Shaping a minibinder against a colicin D immunity protein domain

The starting design is an 81-residue minibinder that lays two helices across a largely helical face of its target, a bacterial protein containing a colicin D immunity protein domain.

Target sequence: MSLEKEIKEEFIKGLKLIVKQGYNPEIATKYAFDFYLKNKITDKILYEVVEDIMIIDSGPEFILTEKELITLVKEKLNINISSVID

Starting design: SAFEGLSPEERRERRAEIDRRLDEVAARIKELIKAATPVIVAALPPSLSPEERAEELYRLQKEAVREIHADFEPEIDRILQ

Here is the predicted structure of the unmutated complex.
């Protein structure tokens, strides 16, 4: 498994836990920001998704609801992070 | 290596210190990122459609984040080794 795949899987694993525990945008954005600072993200699509999440608390214009977060990840990464099994 | 020759307890202490230093840098970065938003919003052309406005706002905010992060990258690298 490539390093890019491992980094993506690690990010998604954490997001799934956040959604499962009850989506809180402050927790999600802090997780994404910490991830951004600690990892070298070379996958361009993953990089953009992480950026979108880490700026949620930058102003009301950037806030994502749980549904919007799930949609973002599904549309960009084709991954379902909902706690509801499909 | 920062962890070379350390006991498990010493490694946890070193990791905790790294995390503390990184949290301090992260707080400074986040403060600057949040300050950028109203400046960007005020600068957006009034002629943009709602969709164009949202796209441009995200684009400019992401550029600001990348520029701010780049300023701190040497310090972050030093902390993380």

The binder's first helix covers the target's Phe33 and forms salt bridges with its Lys38 and Asp57. The second lies over the target's Ile55 and Phe62 and pairs positive side chains with its Glu51 and Asp52. All structures and binding effects here are computational predictions, with no experimental measurement behind them. Every mutation is in the binder, and each variant is built on and compared with the current lead, initially this design.

What happens with methionine in place of Val41, asparagine in place of Leu57 and histidine in place of Tyr58? Val41 grazes the target's Glu61, Leu57 rests against its Glu61 and Phe62, and Tyr58 covers its Ile55 and Phe62.

Result: Computed binding goes down sharply. Asn57 hydrogen-bonds to the target's Glu61 but leaves Phe62, while His58 keeps the tyrosine's partners and Met41 adds little. Losing leucine's nonpolar cover may be the cost, though no mutation is tested alone.

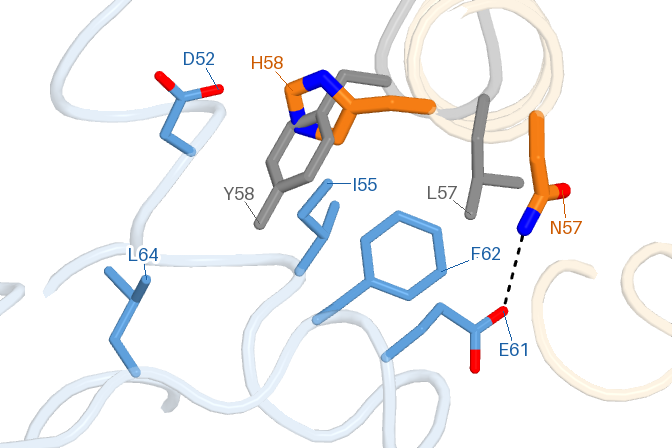
Histidine in place of Tyr58 and asparagine in place of Leu57 near the target's Ile55, Glu61 and Phe62, with old side chains gray, new ones orange and target residues blue. Dashes in these pictures mark polar contacts in a single prediction; a bond that most other predictions lack is treated as absent in the text.

How about asparagine in place of Ile33, tryptophan in place of Ile76 and isoleucine in place of Leu80? Ile33 sits against the target's Phe33, Ile76 skims its Leu37, and Leu80 leans on its Lys38.

Result: The set is predicted to be very harmful, and the binder cannot be placed reliably. A polar amide beside an aromatic ring and a bulky tryptophan are both plausible causes.

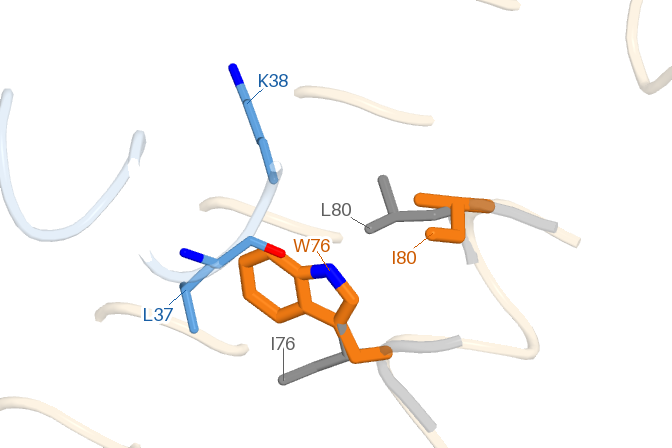
Tryptophan in place of Ile76 and isoleucine in place of Leu80, overlaid on the earlier pose near the target's Leu37 and Lys38.

What follows from threonine in place of Ile33, arginine in place of Lys34 and phenylalanine in place of Lys62? Ile33 contacts the target's Phe33, while Lys34 and Lys62 form salt bridges with its Asp57 and Asp52 respectively.

Result: Computed binding falls steeply, again with no trustworthy arrangement. Position 33 loses nonpolar surface and position 62 loses its charge beside acidic residues; either could matter.

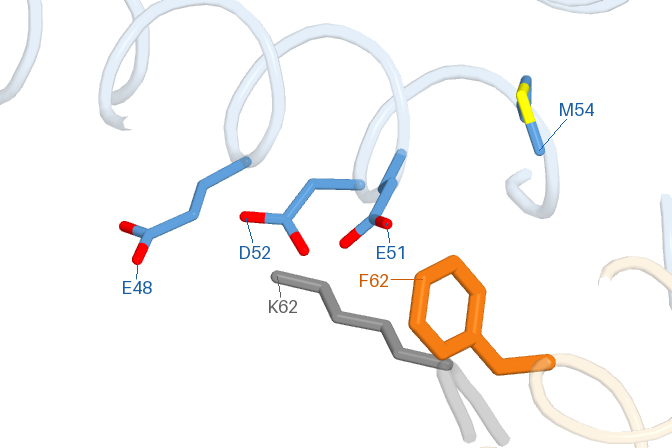
Phenylalanine in place of Lys62 near the target's Glu48, Glu51 and Asp52.

What do we get from lysine in place of Val41, serine in place of Ala43 and glutamine in place of Tyr58? Val41 only brushes the target's Glu61, Ala43 has no lasting contact, and Tyr58 lies over the target's Ile55 and Phe62.

Result: The combination is predicted to be helpful and becomes the current lead. Lys41 forms a salt bridge with the target's Glu61, Gln58 hydrogen-bonds to its Asp52, and Ser43 stays out of contact. Polar partners for these acids probably outweigh the lost aromatic packing.

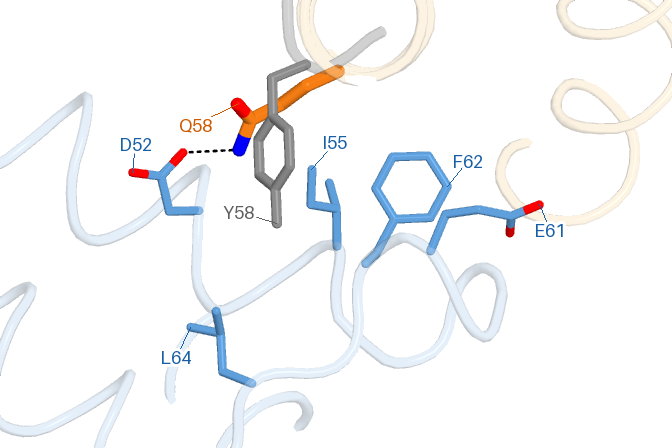
Glutamine in place of Tyr58 near the target's Asp52, Ile55 and Phe62.

How does the lead respond to arginine in place of Gln61 and lysine in place of Arg66? Gln61 touches the target's Ile55 and Phe62 and hydrogen-bonds to its Ser58; Arg66 pairs with its Glu51.

Result: Computed binding drops a long way. Arg61 keeps the target's Ser58 and Phe62 but leaves Ile55, and Lys66 loses the salt bridge. Lysine's shorter reach may be part of the problem.

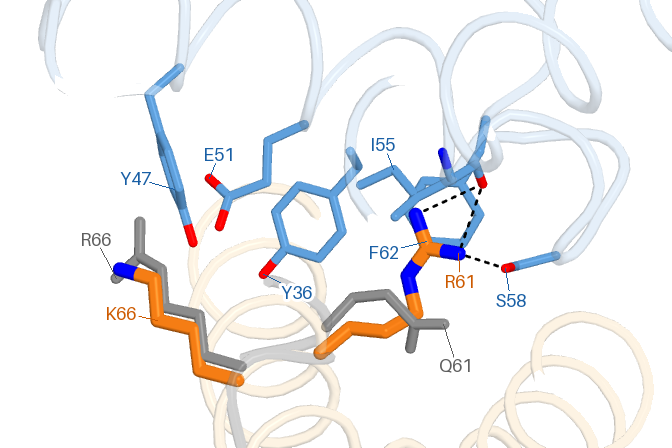
Arginine in place of Gln61 and lysine in place of Arg66 near the target's Glu51, Ile55, Ser58 and Phe62.

What about glutamine in place of Ile29 and tyrosine in place of Leu80? Ile29 rests on the target's Phe33, and Leu80 now only skims its Leu37 and Lys38.

Result: The pair is predicted to be strongly harmful. Both new residues keep similar contacts, but the binder's Asp19, Asp23 and Gln58 lose polar links to the target. Glutamine may suit the aromatic ring poorly, though the local contacts explain little.

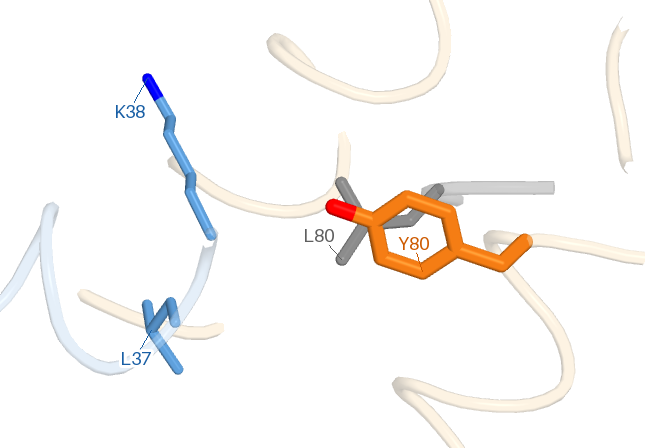
Tyrosine in place of Leu80 near the target's Leu37 and Lys38.

And methionine in place of Ile29, alone? The isoleucine's partner is the target's Phe33.

Result: Computed binding goes up, and this becomes the current lead. Met29 reaches the target's Leu37 as well as Phe33, and the binder's Val65 gains contact with the target's Tyr36. A longer, flexible nonpolar chain seems to fit this patch better.

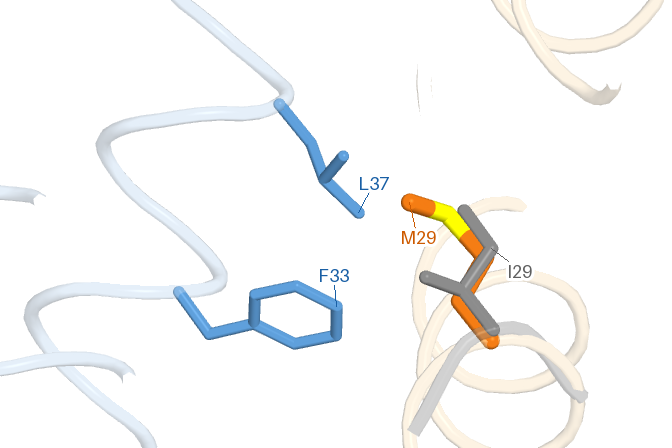
Methionine in place of Ile29 beside the target's Phe33 and Leu37.

What comes of leucine in place of Met29, valine in place of Gln61 and aspartate in place of Glu73? Met29 spans the target's Phe33 and Leu37, Gln61 meets its Ile55, Ser58 and Phe62, and Glu73 pairs with its Lys40.

Result: Computed binding goes far down. Leu29 keeps methionine's partners, Val61 retains only the target's Phe62, and Asp73 loses the salt bridge. Aspartate may be too short, and valine is a poor helix former.

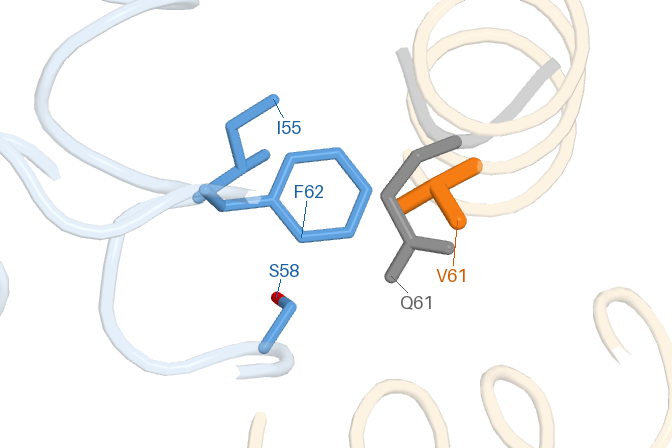
Valine in place of Gln61 near the target's Ile55, Ser58 and Phe62.

What does methionine in place of Lys30 do? The lysine lies along the target's Phe33, forms a salt bridge with its Asp57 and hydrogen-bonds to its Met54 backbone.

Result: This is predicted to be harmful. Met30 touches the target's Thr29, Lys30 and Phe33 but makes neither polar link, suggesting that extra packing cannot replace the charged tip.

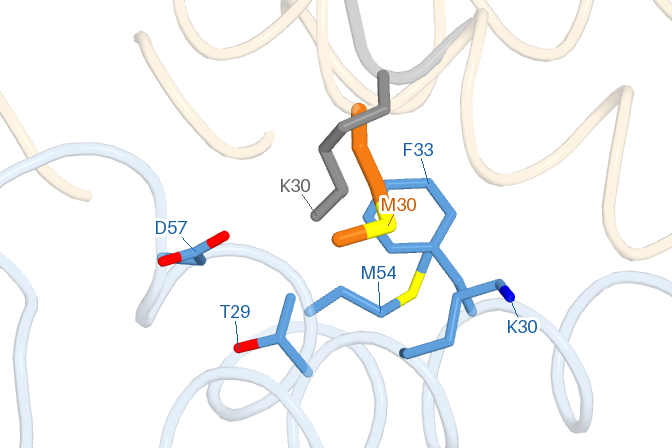
Methionine in place of Lys30 near the target's Phe33, Met54 and Asp57.

What of arginine in place of Lys30 with serine in place of Gln61? The lysine engages the target's Phe33, Met54 and Asp57, and the glutamine its Ile55, Ser58 and Phe62.

Result: Computed binding declines sharply. Arg30 keeps the salt bridge to the target's Asp57 but loses the backbone hydrogen bond, and Ser61 touches only its Phe62. The binder's Val65 also loses its target contacts, so the helices may sit less snugly.

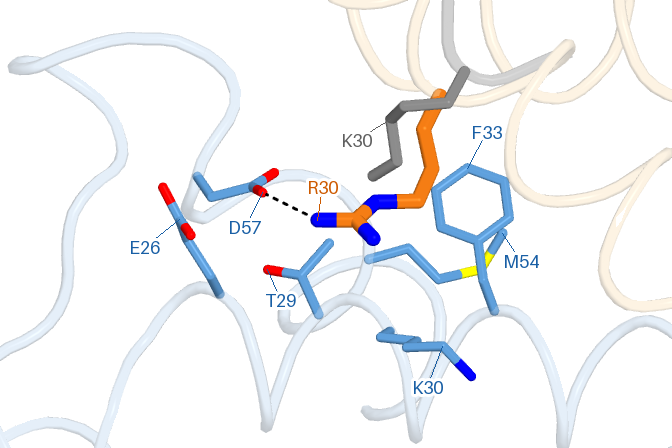
Arginine in place of Lys30 near the target's Phe33, Met54 and Asp57.

How do valine in place of Ile33 and arginine in place of Glu73 fare? Ile33 presses against the target's Phe33, and Glu73 pairs with its Lys40.

Result: They are predicted to be very harmful. Val33 no longer reaches the ring, Arg73 finds no steady partner, and the binder's Lys34 loses its salt bridge to the target's Asp57. Every replacement of Ile33 has fared badly, hinting that its size and nonpolar character matter, though each came with other mutations.

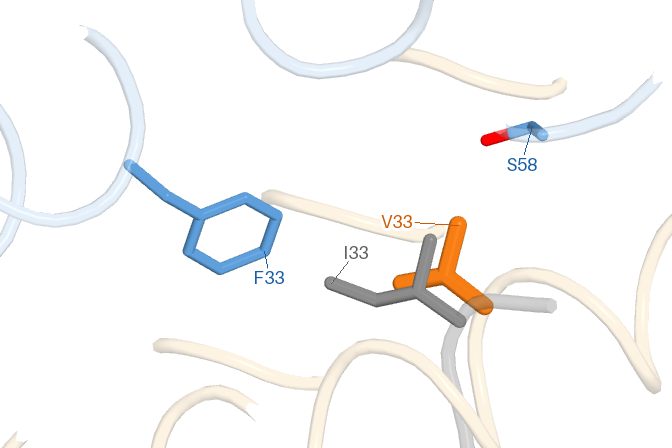
Valine in place of Ile33 near the target's Phe33 and Ser58.

What happens with tryptophan in place of Asp23, glutamate in place of Ala26 and tyrosine in place of Asp77? Asp23 pairs with the target's Lys30 but sits near its like-charged Asp34, Ala26 touches its Phe33, and Asp77 pairs with its Lys40.

Result: The set is predicted to be harmless, with no clear gain, so the lead stays. Trp23 makes only glancing contact and Tyr77 none that lasts. Glu26 takes over the salt bridge to the target's Lys30, which may offset the losses.

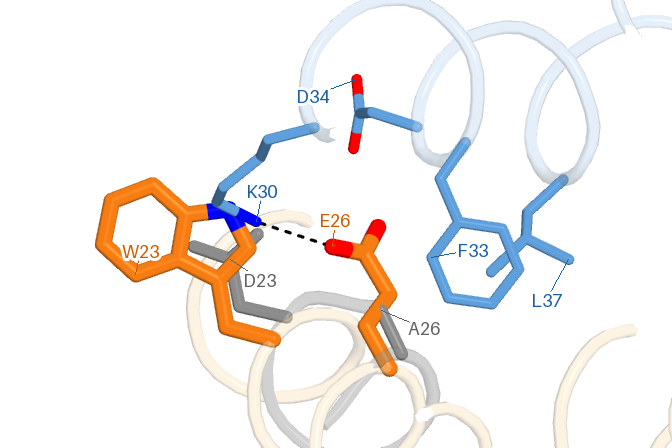
Glutamate in place of Ala26 and tryptophan in place of Asp23 near the target's Lys30, Phe33 and Asp34.

What about methionine in place of Gln61, by itself? The glutamine touches the target's Ile55 and Phe62 and hydrogen-bonds to its Ser58.

Result: Computed binding holds about level, and the lead stays. Met61 keeps only the target's Phe62, so the hydrogen bond appears dispensable, and its loss alone is unlikely to explain the earlier declines.

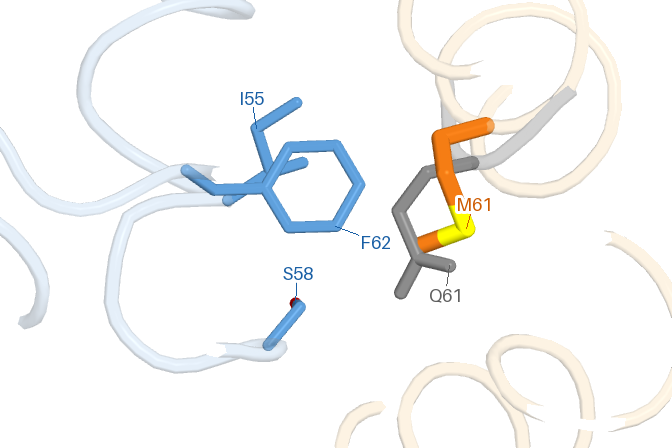
Methionine in place of Gln61 near the target's Ile55, Ser58 and Phe62.

What do alanine in place of Gln61 and arginine in place of Lys62 bring? Gln61 meets the target's Ile55, Ser58 and Phe62; Lys62 lies against its Glu51 and Ile55 and pairs with its Asp52.

Result: Computed binding rises, making this the current lead. Ala61 still touches the target's Phe62, and Arg62 forms salt bridges with its Glu48 and Asp52. Arginine's broad charged head probably suits this acidic cluster. The gain comes despite the binder's Lys30 losing its backbone hydrogen bond and Lys34 its salt bridge.

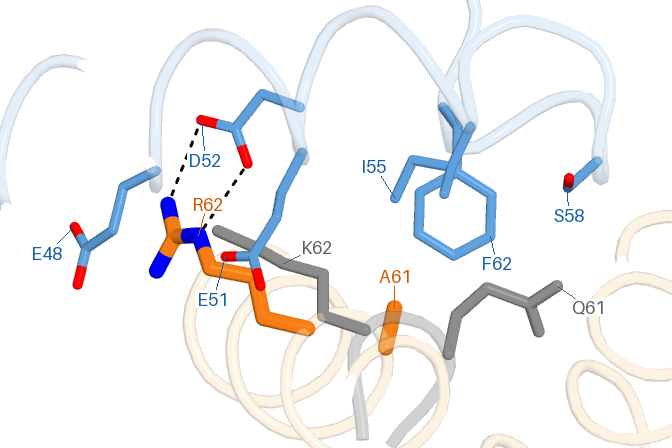
Arginine in place of Lys62 and alanine in place of Gln61 near the target's Glu48, Asp52 and Phe62.

What if we put lysine in place of Arg62, keeping Ala61? The arginine links the target's Glu48 and Asp52 and rests against its Glu51.

Result: The reversal is predicted to be harmful. Lys62 keeps the target's Glu51 and Asp52 but misses Glu48. This isolates a contribution from arginine, probably through its wider reach.

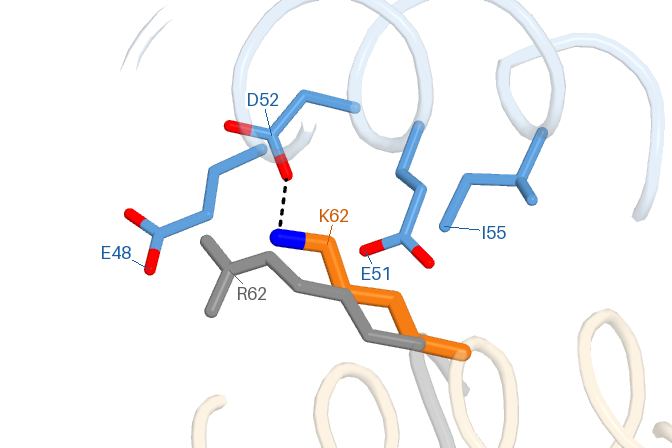
Lysine in place of Arg62 near the target's Glu48, Glu51 and Asp52.

And alanine in place of Arg62, the residue that spans the target's Glu48, Glu51 and Asp52?

Result: Computed binding goes down. Ala62 scarcely reaches the target's Glu51 and forms no salt bridge, again suggesting that this site rewards a long, positive side chain.

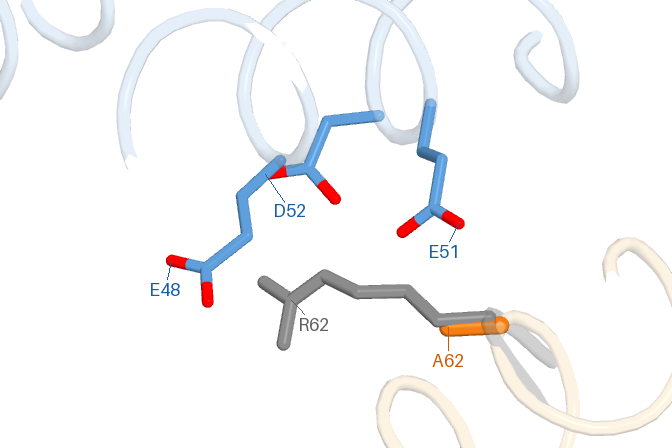
Alanine in place of Arg62 near the target's Glu48, Glu51 and Asp52.

What follows from valine in place of Lys41, lysine in place of Gln58 and glutamine in place of Ala61? Lys41 pairs with the target's Glu61, Gln58 hydrogen-bonds to its Asp52 and touches its Phe62, and Ala61 also touches that ring.

Result: The combination is predicted to be harmful. Lys58 gains a salt bridge with the target's Asp52 but leaves Phe62, which Gln61 still meets. Val41 loses its predecessor's salt bridge and the binder's Val65 loses its packing, which together may outweigh the gain.

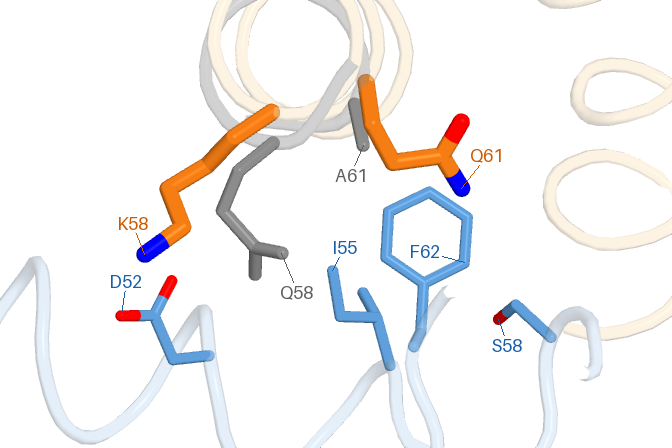
Lysine in place of Gln58 and glutamine in place of Ala61 near the target's Asp52 and Phe62.

How about isoleucine in place of Leu22, valine in place of Ala26 and arginine in place of Ala61? The old residues touch the target's Lys38, Phe33 and Phe62 respectively.

Result: Computed binding decreases. All keep their partners, while Ile22 adds the target's Leu37 and Arg61 adds its Ile55 and a salt bridge to Asp52. The binder's Gln58 loses its hydrogen bond to that aspartate, perhaps displaced, but the contacts do not fully explain the decline.

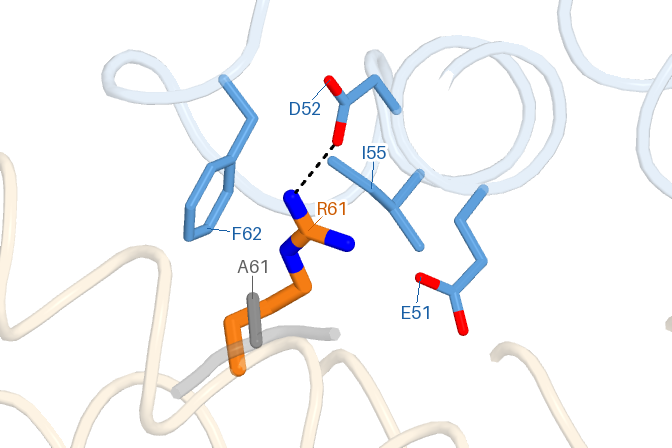
Arginine in place of Ala61 near the target's Asp52, Ile55 and Phe62.

What does glutamate in place of Ala26 do alone? The alanine sits against the target's Phe33.

Result: It is predicted to be harmless but no improvement, so the lead stays. Glu26 keeps the ring contact and pairs with the target's Lys30, but also approaches its Asp34. Attraction and repulsion may roughly cancel.

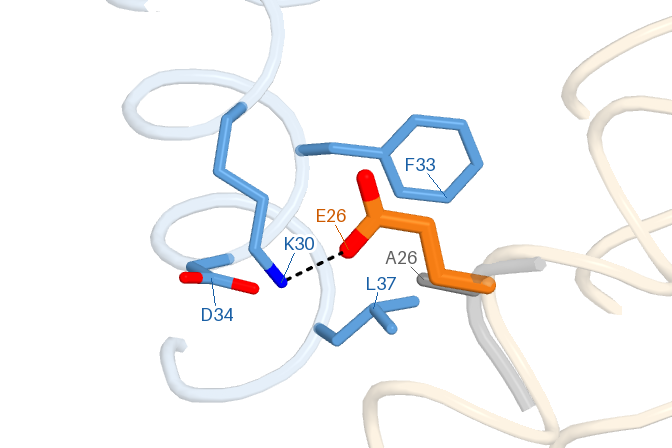
Glutamate in place of Ala26 near the target's Lys30, Phe33 and Asp34.

The best design overall therefore carries Met29, Lys41, Ser43, Gln58, Ala61 and Arg62. Its computed binding is far above that of the start, and its interface is modelled with confidence.

Final design: SAFEGLSPEERRERRAEIDRRLDEVAARMKELIKAATPVIKASLPPSLSPEERAEELQRLAREAVREIHADFEPEIDRILQ

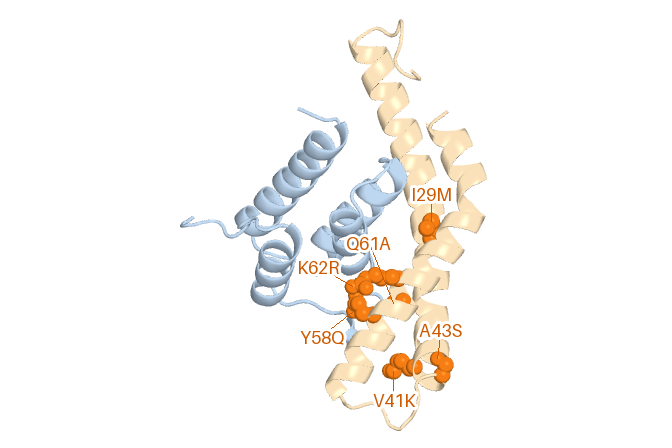
The whole final complex, with the target pale blue, the binder pale orange and side chains that differ from the start as orange spheres.

What does this target want from a binder? The predictions favor nonpolar cover for its Phe33 and Leu37, supplied by the binder's Met29 and Ile33, and for its Phe62, supplied in part by Leu57. Around these patches they favor positive side chains facing the target's acids: Lys30 at Asp57, Lys41 at Glu61, and Arg62 and Arg66 at the cluster of Glu48, Glu51 and Asp52, where the binder's Gln58 adds a hydrogen bond. Binder position 61 can be alanine or methionine and needs no hydrogen bond. The evidence is clearest for Met29, Lys30 and Arg62, each tested through single mutations.

The predictions argue against removing the charge at binder positions 30 or 62 and, less certainly, against polar or smaller residues at 29, 33 and 57, or lysine at 66. An added salt bridge is no assurance of better computed binding, especially when it brings like charges together or comes at the expense of an existing contact.